The starting design was a 90-residue helical minibinder that lay against an acetyltransferase from Actinomycetes, touching it mainly through its third and fourth helices.

Target sequence: MDGTVALRTARPEHLPVVAELRWRWWQETGRVPAVSQGEFVRRFVDWARQNADSHRCTVLLRGGTVIGMAWLAITHRVPHPGAVERSSGDVQCVYVVPEERRAGLGGRLIAAVLAQARELGIERLVVHSSDRAIPAYERSGFAVSERLLQNDISRPREAGLP

Starting binder: DEEDLTPAEFYERYRARFADEPPDPELDSLIQRLIALAEQGKRASERELDSLLDQLYAAVQRKAAEPSPIAKFWAQQGLSRFVYLVLREL

The two are predicted to dock like this:
């Protein structure tokens, strides 16, 4: 049964391998990392432990080996008279190792994060997706919203306009 | 169960599991140095920790191409479990 795939909420002992997946993904981009792998893993694990209440990781396991991850980022919203405790969510870092792709596993991760968000009573779940991944999100019920706007504040304004 | 191990106890279980395999001196040296750092707790140097982790990750990656049960164990499961135990102590 080591071919069996399972989804689980990441436990603290999974955090180094989750960091390793994040590192592996960065390597696939070809971009030069800003820190060494050792420093990244240490700081990632520390960050994840400090942010466990607001950032939750689902891991994909094959025979005890972590082969994928997905993250739910939770933001507390300003209360209103209809609900004092309110949250929204953001799907981040959905990743399946290259050798396990093309088997619907990314979609299973997305579905698991969506189910987690529903269980937590999250009002709205958003994602900033790559072009390639959009169909998988749409199959799980994500849709473009004309009223959800973004501003890339890190990008310089275009020359010639105020 | 392995969640309760110290880094030293994890190493002893690893050595017992692979008692019939030739030891890997490079991995053993890095592991023992990381165990010593974990035993220092909050006094451990972050610079030394990051350097040893870099060396461990690099060694495991280089050995992953070898047909060795020890190399496979560290590449697939041992590395992340051991690193977790070390970081937990610090």

Binder helix 3 ran past target Glu20 and the stretch from Ser36 to Arg42, while helix 4 covered target Pro12, Glu13, Pro16 and Val17 and reached Val45. The structures and binding effects described here were computed and should be read as predictions, not measurements. Each mutant carried swaps in the binder and was compared with the template, the best design up to that point.

## Mutant 1

The calculation strongly disfavored p.Leu53Ser + p.Asp54Met + p.Ser80Arg. In the template, Leu53 and Asp54 on helix 3 met target Gly38, Asp54 also hydrogen-bonded to target Ser36, and Ser80 on helix 4 touched target Val17. The mutant could not be placed reliably, so no single swap could be blamed.

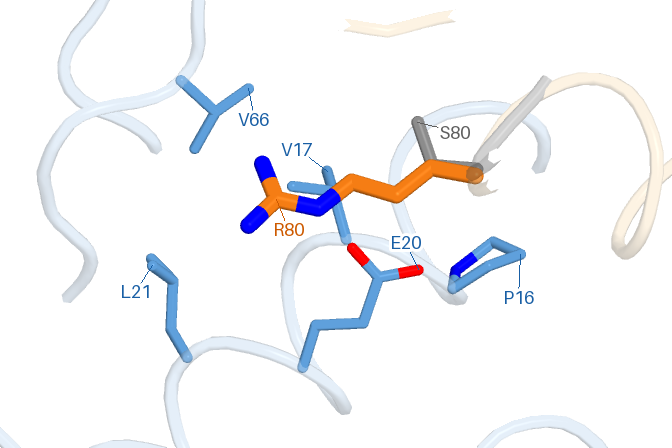
The p.Ser80Arg swap overlaid on the template's pose near target Pro16, Val17 and Glu20, with the old side chain gray, the new one orange and target residues blue. Throughout, dashed lines are the polar contacts of just the one model drawn; the discussion ignores those that don't recur across predictions.

## Mutant 2

The combination p.Leu49Met + p.Asp54Glu + p.Leu87Pro was predicted to be very damaging, and no dependable pose emerged. Both leucines had rested against target Arg42. Proline lacks a backbone NH and may have distorted helix 4, while the longer glutamate may have misplaced the hydrogen bonds made by Asp54.

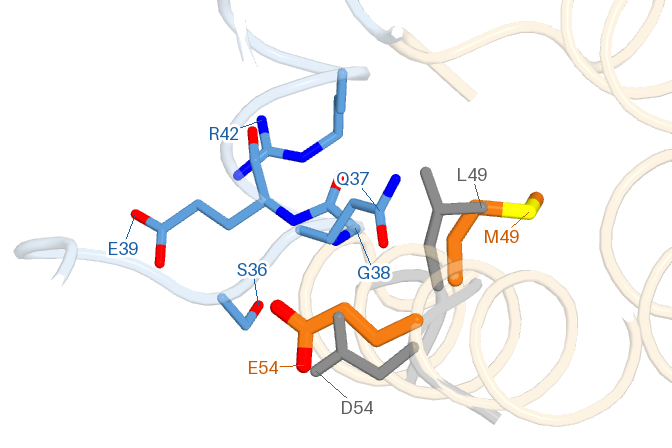
The p.Asp54Glu and p.Leu49Met swaps overlaid on the template's pose near target Ser36, Gly38 and Arg42.

## Mutant 3

On helix 3, p.Asp50Arg + p.Asp54His was expected to reduce affinity sharply. Asp50 had formed a salt bridge with target Arg42, despite lying near acidic target Glu39. Reversing its charge plausibly introduced repulsion from Arg42, though Asp54 was lost too and the new pose was too uncertain to interpret.

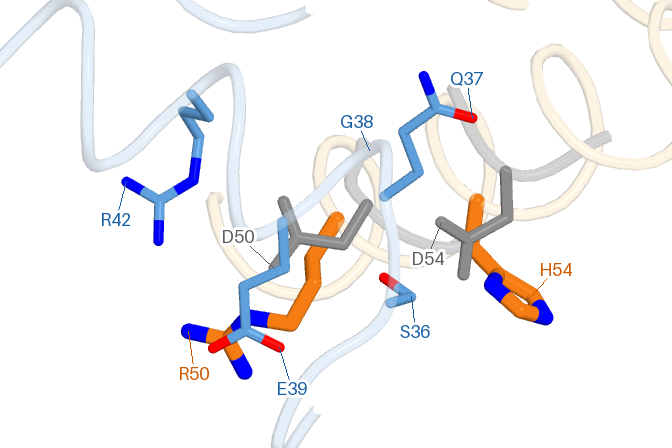
The p.Asp50Arg and p.Asp54His swaps with target Ser36, Gly38, Glu39 and Arg42.

## Mutant 4

The pair p.Glu3Ala + p.Glu12Arg was predicted to be tolerated, with no real gain, and was not kept. Glu3, in a binder loop, had paired with target Arg11 but also sat near target Glu13, so losing both an attraction and a repulsion may have evened out. Position 12 on helix 1 made no lasting target contact in either form.

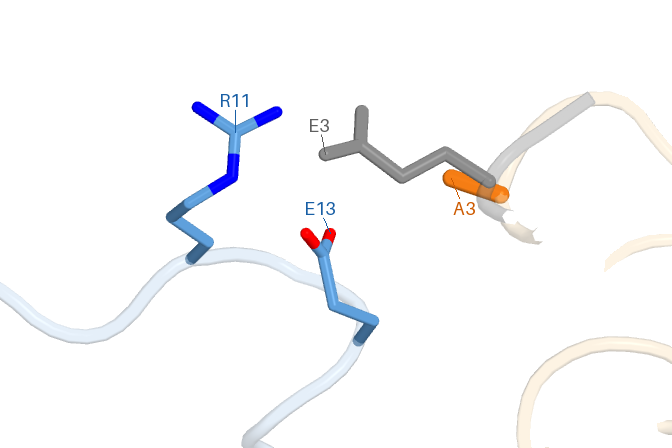
The p.Glu3Ala swap with target Arg11 and Glu13.

## Mutant 5

By the score, p.Leu49Gln + p.Ser80Asp was far inferior. Gln49 still touched target Arg42 and Asp80 still touched target Val17, so the contacts alone did not explain it. Possibly the aspartate was uncomfortable against a nonpolar valine and near acidic target Glu20.

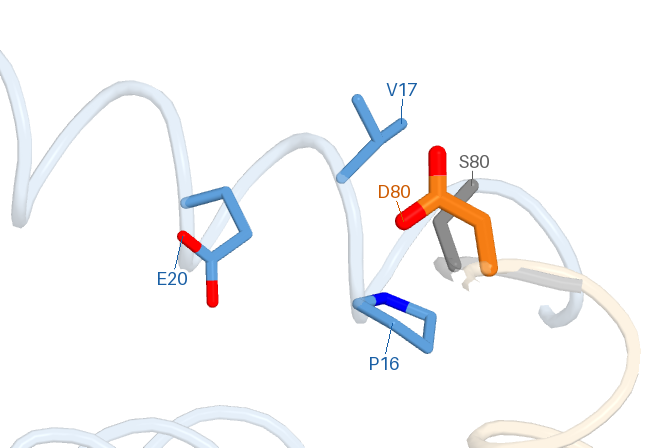
The p.Ser80Asp swap with target Pro16, Val17 and Glu20.

## Mutant 6

The triple p.Glu3Asn + p.Ser80Trp + p.Tyr84Met was heavily disfavored by the calculation. Asn3 gave up the salt bridge to target Arg11, and Met84 kept the tyrosine's neighbors. Trp80 spread across target Pro16, Val17 and Glu20, while binder Tyr57 lost Glu20 and binder Val83 lost Pro16. The large ring may have crowded them out.

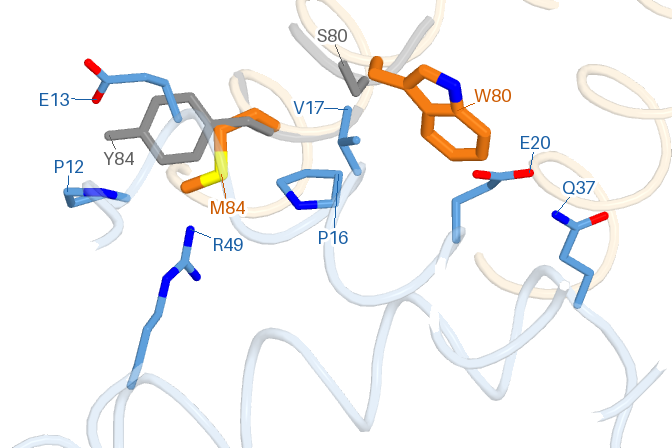
The p.Tyr84Met and p.Ser80Trp swaps with target Pro12, Glu13, Pro16, Val17 and Glu20.

## Mutant 7

A large drop in affinity was expected for p.Tyr57Asn + p.Ser80Ile, which had no trustworthy placement. Tyr57 on helix 3 had hydrogen-bonded to target Glu20 and leaned on target Gln37 and Val41. Asparagine was probably too short to span that surface, although the branched Ile80 could also have contributed.

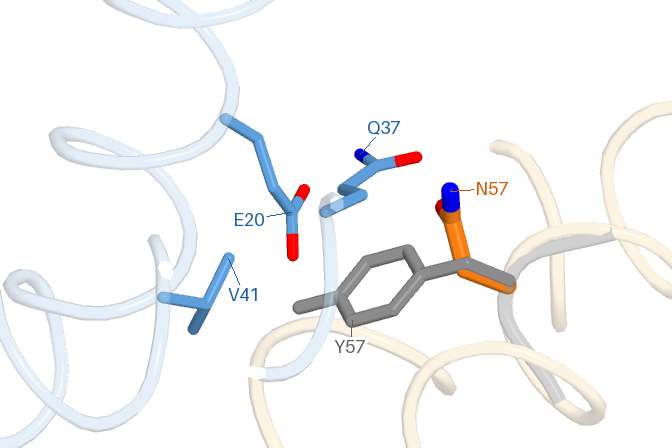
The p.Tyr57Asn swap overlaid on the template's pose near target Glu20, Gln37 and Val41.

## Mutant 8

The set p.Glu46Asp + p.Asp54Asn + p.Leu87Gln was inferior by the score. Binder Asp46 preserved the salt bridge to target Arg42, but Asn54 exchanged hydrogen bonds to target Ser36 and Gly38 for one to the Gln37 backbone. Gln87 stayed against target Arg42 and Val45, where a polar amide may suit the valine less well than leucine did.

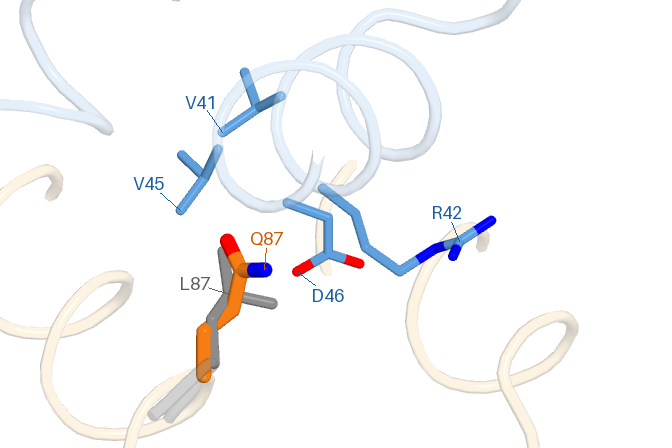
The p.Leu87Gln swap with target Val41, Arg42 and Val45.

## Mutant 9

The calculation favored p.Leu27Arg + p.Ala65Gly, which became the template. Neither position 27 on helix 2 nor position 65 in a loop touched the target steadily, before or after. At the interface, binder Asp54 merely went from hydrogen-bonding to target Ser36 to resting against it, leaving the gain unexplained.

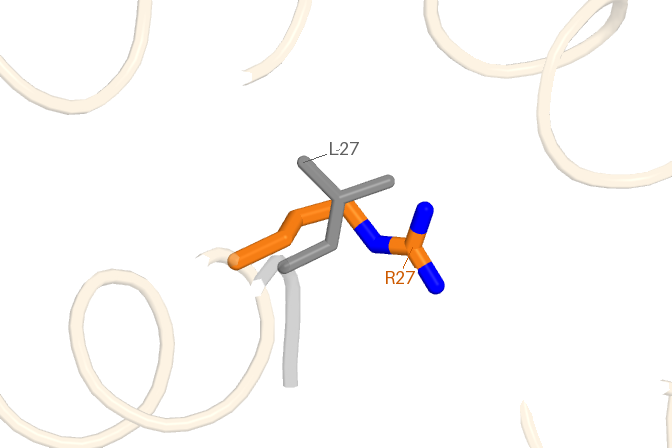
The p.Leu27Arg swap, with no target residue close enough to draw.

## Mutant 10

Adding p.Glu3Gly + p.Leu53Tyr was expected to enhance affinity, and both swaps were carried forward. Gly3 let go of the target. Leu53 had touched only target Gly38, whereas Tyr53 also covered target Val41 and Glu20 and hydrogen-bonded to the latter.

Nearby, binder Ser80 gained a hydrogen bond to the target Glu13 backbone, while Asp54 lost some contacts. Since mutant 4 had removed Glu3 to little effect, the tyrosine was the likelier contributor, though it was never tested alone.

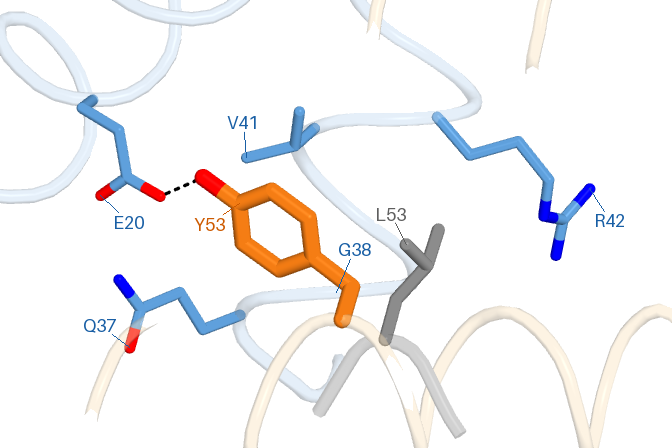
The p.Leu53Tyr swap with target Glu20, Gly38 and Val41.

## Mutant 11

On helix 4, p.Gln76Glu + p.Leu87Phe was about level by the score, and the template stood. Glu76 settled against target Thr65, which the glutamine had only grazed. Phe87 added target Val41 to the leucine's contacts with Arg42 and Val45, suggesting room for a larger hydrophobe but no evident reward.

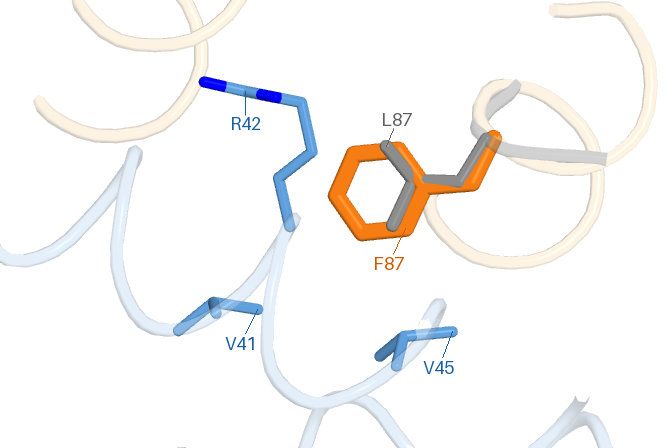
The p.Leu87Phe swap with target Val41, Arg42 and Val45.

## Mutant 12

The helix 3 pair p.Leu49Gln + p.Asp50Asn was predicted to be severely damaging. Gln49 only brushed target Arg42, and Asn50 replaced the salt bridge to that arginine with a hydrogen bond. Binder Tyr53 lost target Glu20 and Val41 as Tyr57 picked them up. The charge at position 50 may matter, but Gln49 had also appeared in mutant 5 and remained a suspect.

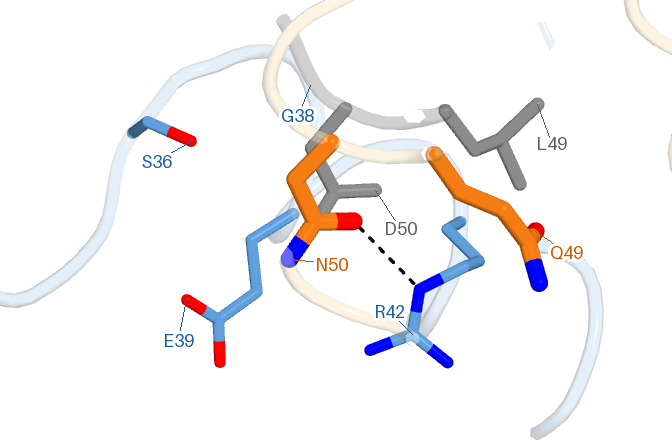
The p.Asp50Asn and p.Leu49Gln swaps with target Gly38, Glu39 and Arg42.

## Mutant 13

With p.Tyr57Glu + p.Tyr84Leu, expected affinity fell steeply and no credible pose was found. Tyr57 had lain against target Glu20 and Gln37, and Tyr84 against target Pro12, Glu13 and Pro16. A glutamate beside Glu20 could be repelled, and leucine offers the prolines no flat ring.

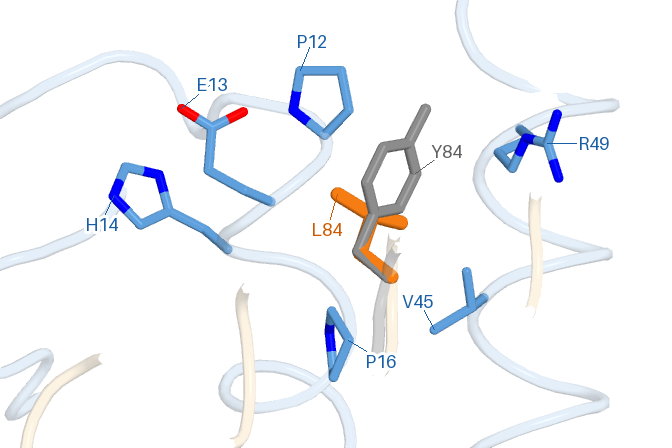
The p.Tyr84Leu swap overlaid on the template's pose near target Pro12, Glu13 and Pro16.

## Mutant 14

The calculation was largely indifferent to p.Ser80Phe + p.Tyr84Asn, and the template was retained. Phe80 gave up the serine's hydrogen bonds to the target backbone but covered target Pro16, Val17 and Glu20. Asn84 kept the tyrosine's neighbors and added hydrogen bonds to target Arg49. The swaps may have compensated for each other, so neither a small residue at 80 nor a ring at 84 appeared essential.

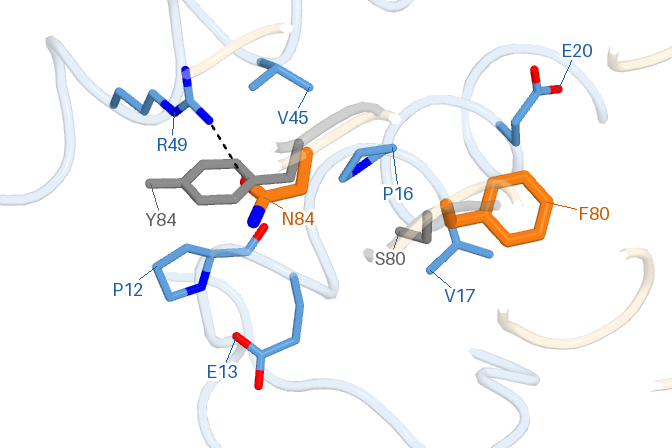
The p.Tyr84Asn and p.Ser80Phe swaps with target Pro12, Pro16, Val17, Glu20 and Arg49.

## Mutant 15

Also on helix 4, p.Ser80Val + p.Arg88Glu proved much inferior by the score. Val80 still touched target Val17 but lost the hydrogen bonds to the Glu13 and Val17 backbone, perhaps without the broad coverage that phenylalanine had offered in return. Glu88, like the arginine before it, only skimmed target Arg49.

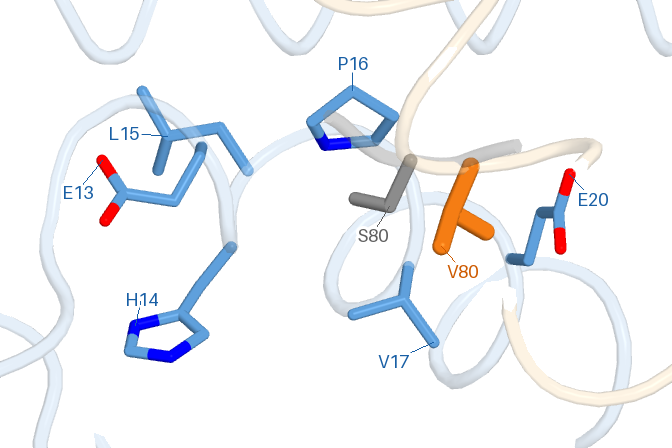
The p.Ser80Val swap with target Glu13, Pro16 and Val17.

## Mutant 16

The combination p.Glu46Leu + p.Leu49Val + p.Arg81Thr was predicted to be advantageous and was kept. On helix 3, Leu46 gave up a salt bridge yet stayed against target Arg42, while Val49 withdrew from it. On helix 4, Thr81 touched target Glu13 as the arginine had, and Gln76 gained a hydrogen bond to target Thr65. Leucine may suit the hydrocarbon stem of Arg42 while Asp50 answers its charge, but the three swaps were not separated.

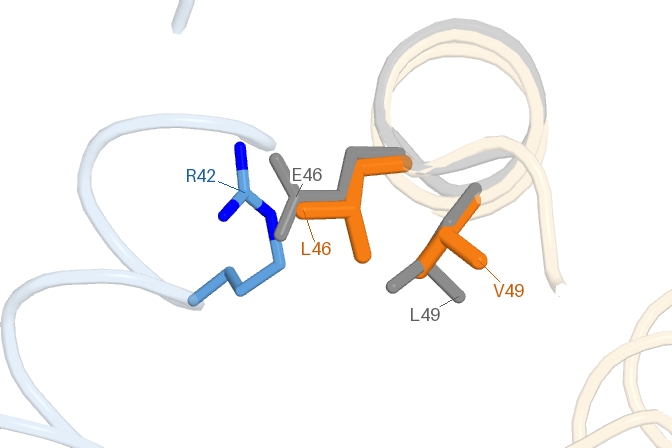
The p.Glu46Leu and p.Leu49Val swaps with target Arg42.

## What this target wants

Mutant 16 was the best design, far superior to the start by the score and with a confidently modelled interface. It carried p.Glu3Gly + p.Leu27Arg + p.Glu46Leu + p.Leu49Val + p.Leu53Tyr + p.Ala65Gly + p.Arg81Thr.

Final binder: DEGDLTPAEFYERYRARFADEPPDPERDSLIQRLIALAEQGKRASLREVDSLYDQLYAAVQRKAGEPSPIAKFWAQQGLSTFVYLVLREL

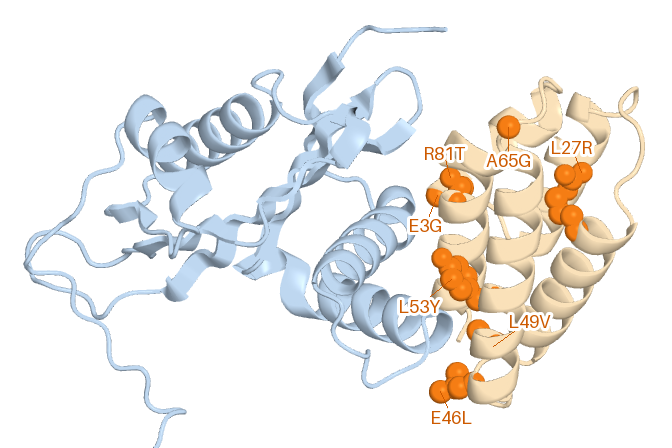
The final complex, with the target pale blue, the binder pale orange and side chains that differ from the start as orange spheres.

Because swaps always came in groups, the preferences at individual positions are inferences. On binder helix 3, the predictions favor tyrosines at 53 and 57 to cover target Glu20, Gln37 and Val41 between them, Asp54 to hydrogen-bond with the target Gly38 backbone, and Asp50 to pair with target Arg42. Nonpolar residues suited 46 and 49, and the salt bridges from 3 and 46 appeared dispensable.

On helix 4, they favor Ser80 against the target Glu13 and Val17 backbone, Val83 and Tyr84 over the target's proline patch, and leucine or phenylalanine at 87 beside target Val45. Phe80 with Asn84 was a comparable alternative. The predictions argue against removing the acid at 50, replacing Asp54, shortening Tyr57, or introducing glutamine at 49, an acidic or β-branched residue at 80, or proline or glutamine at 87.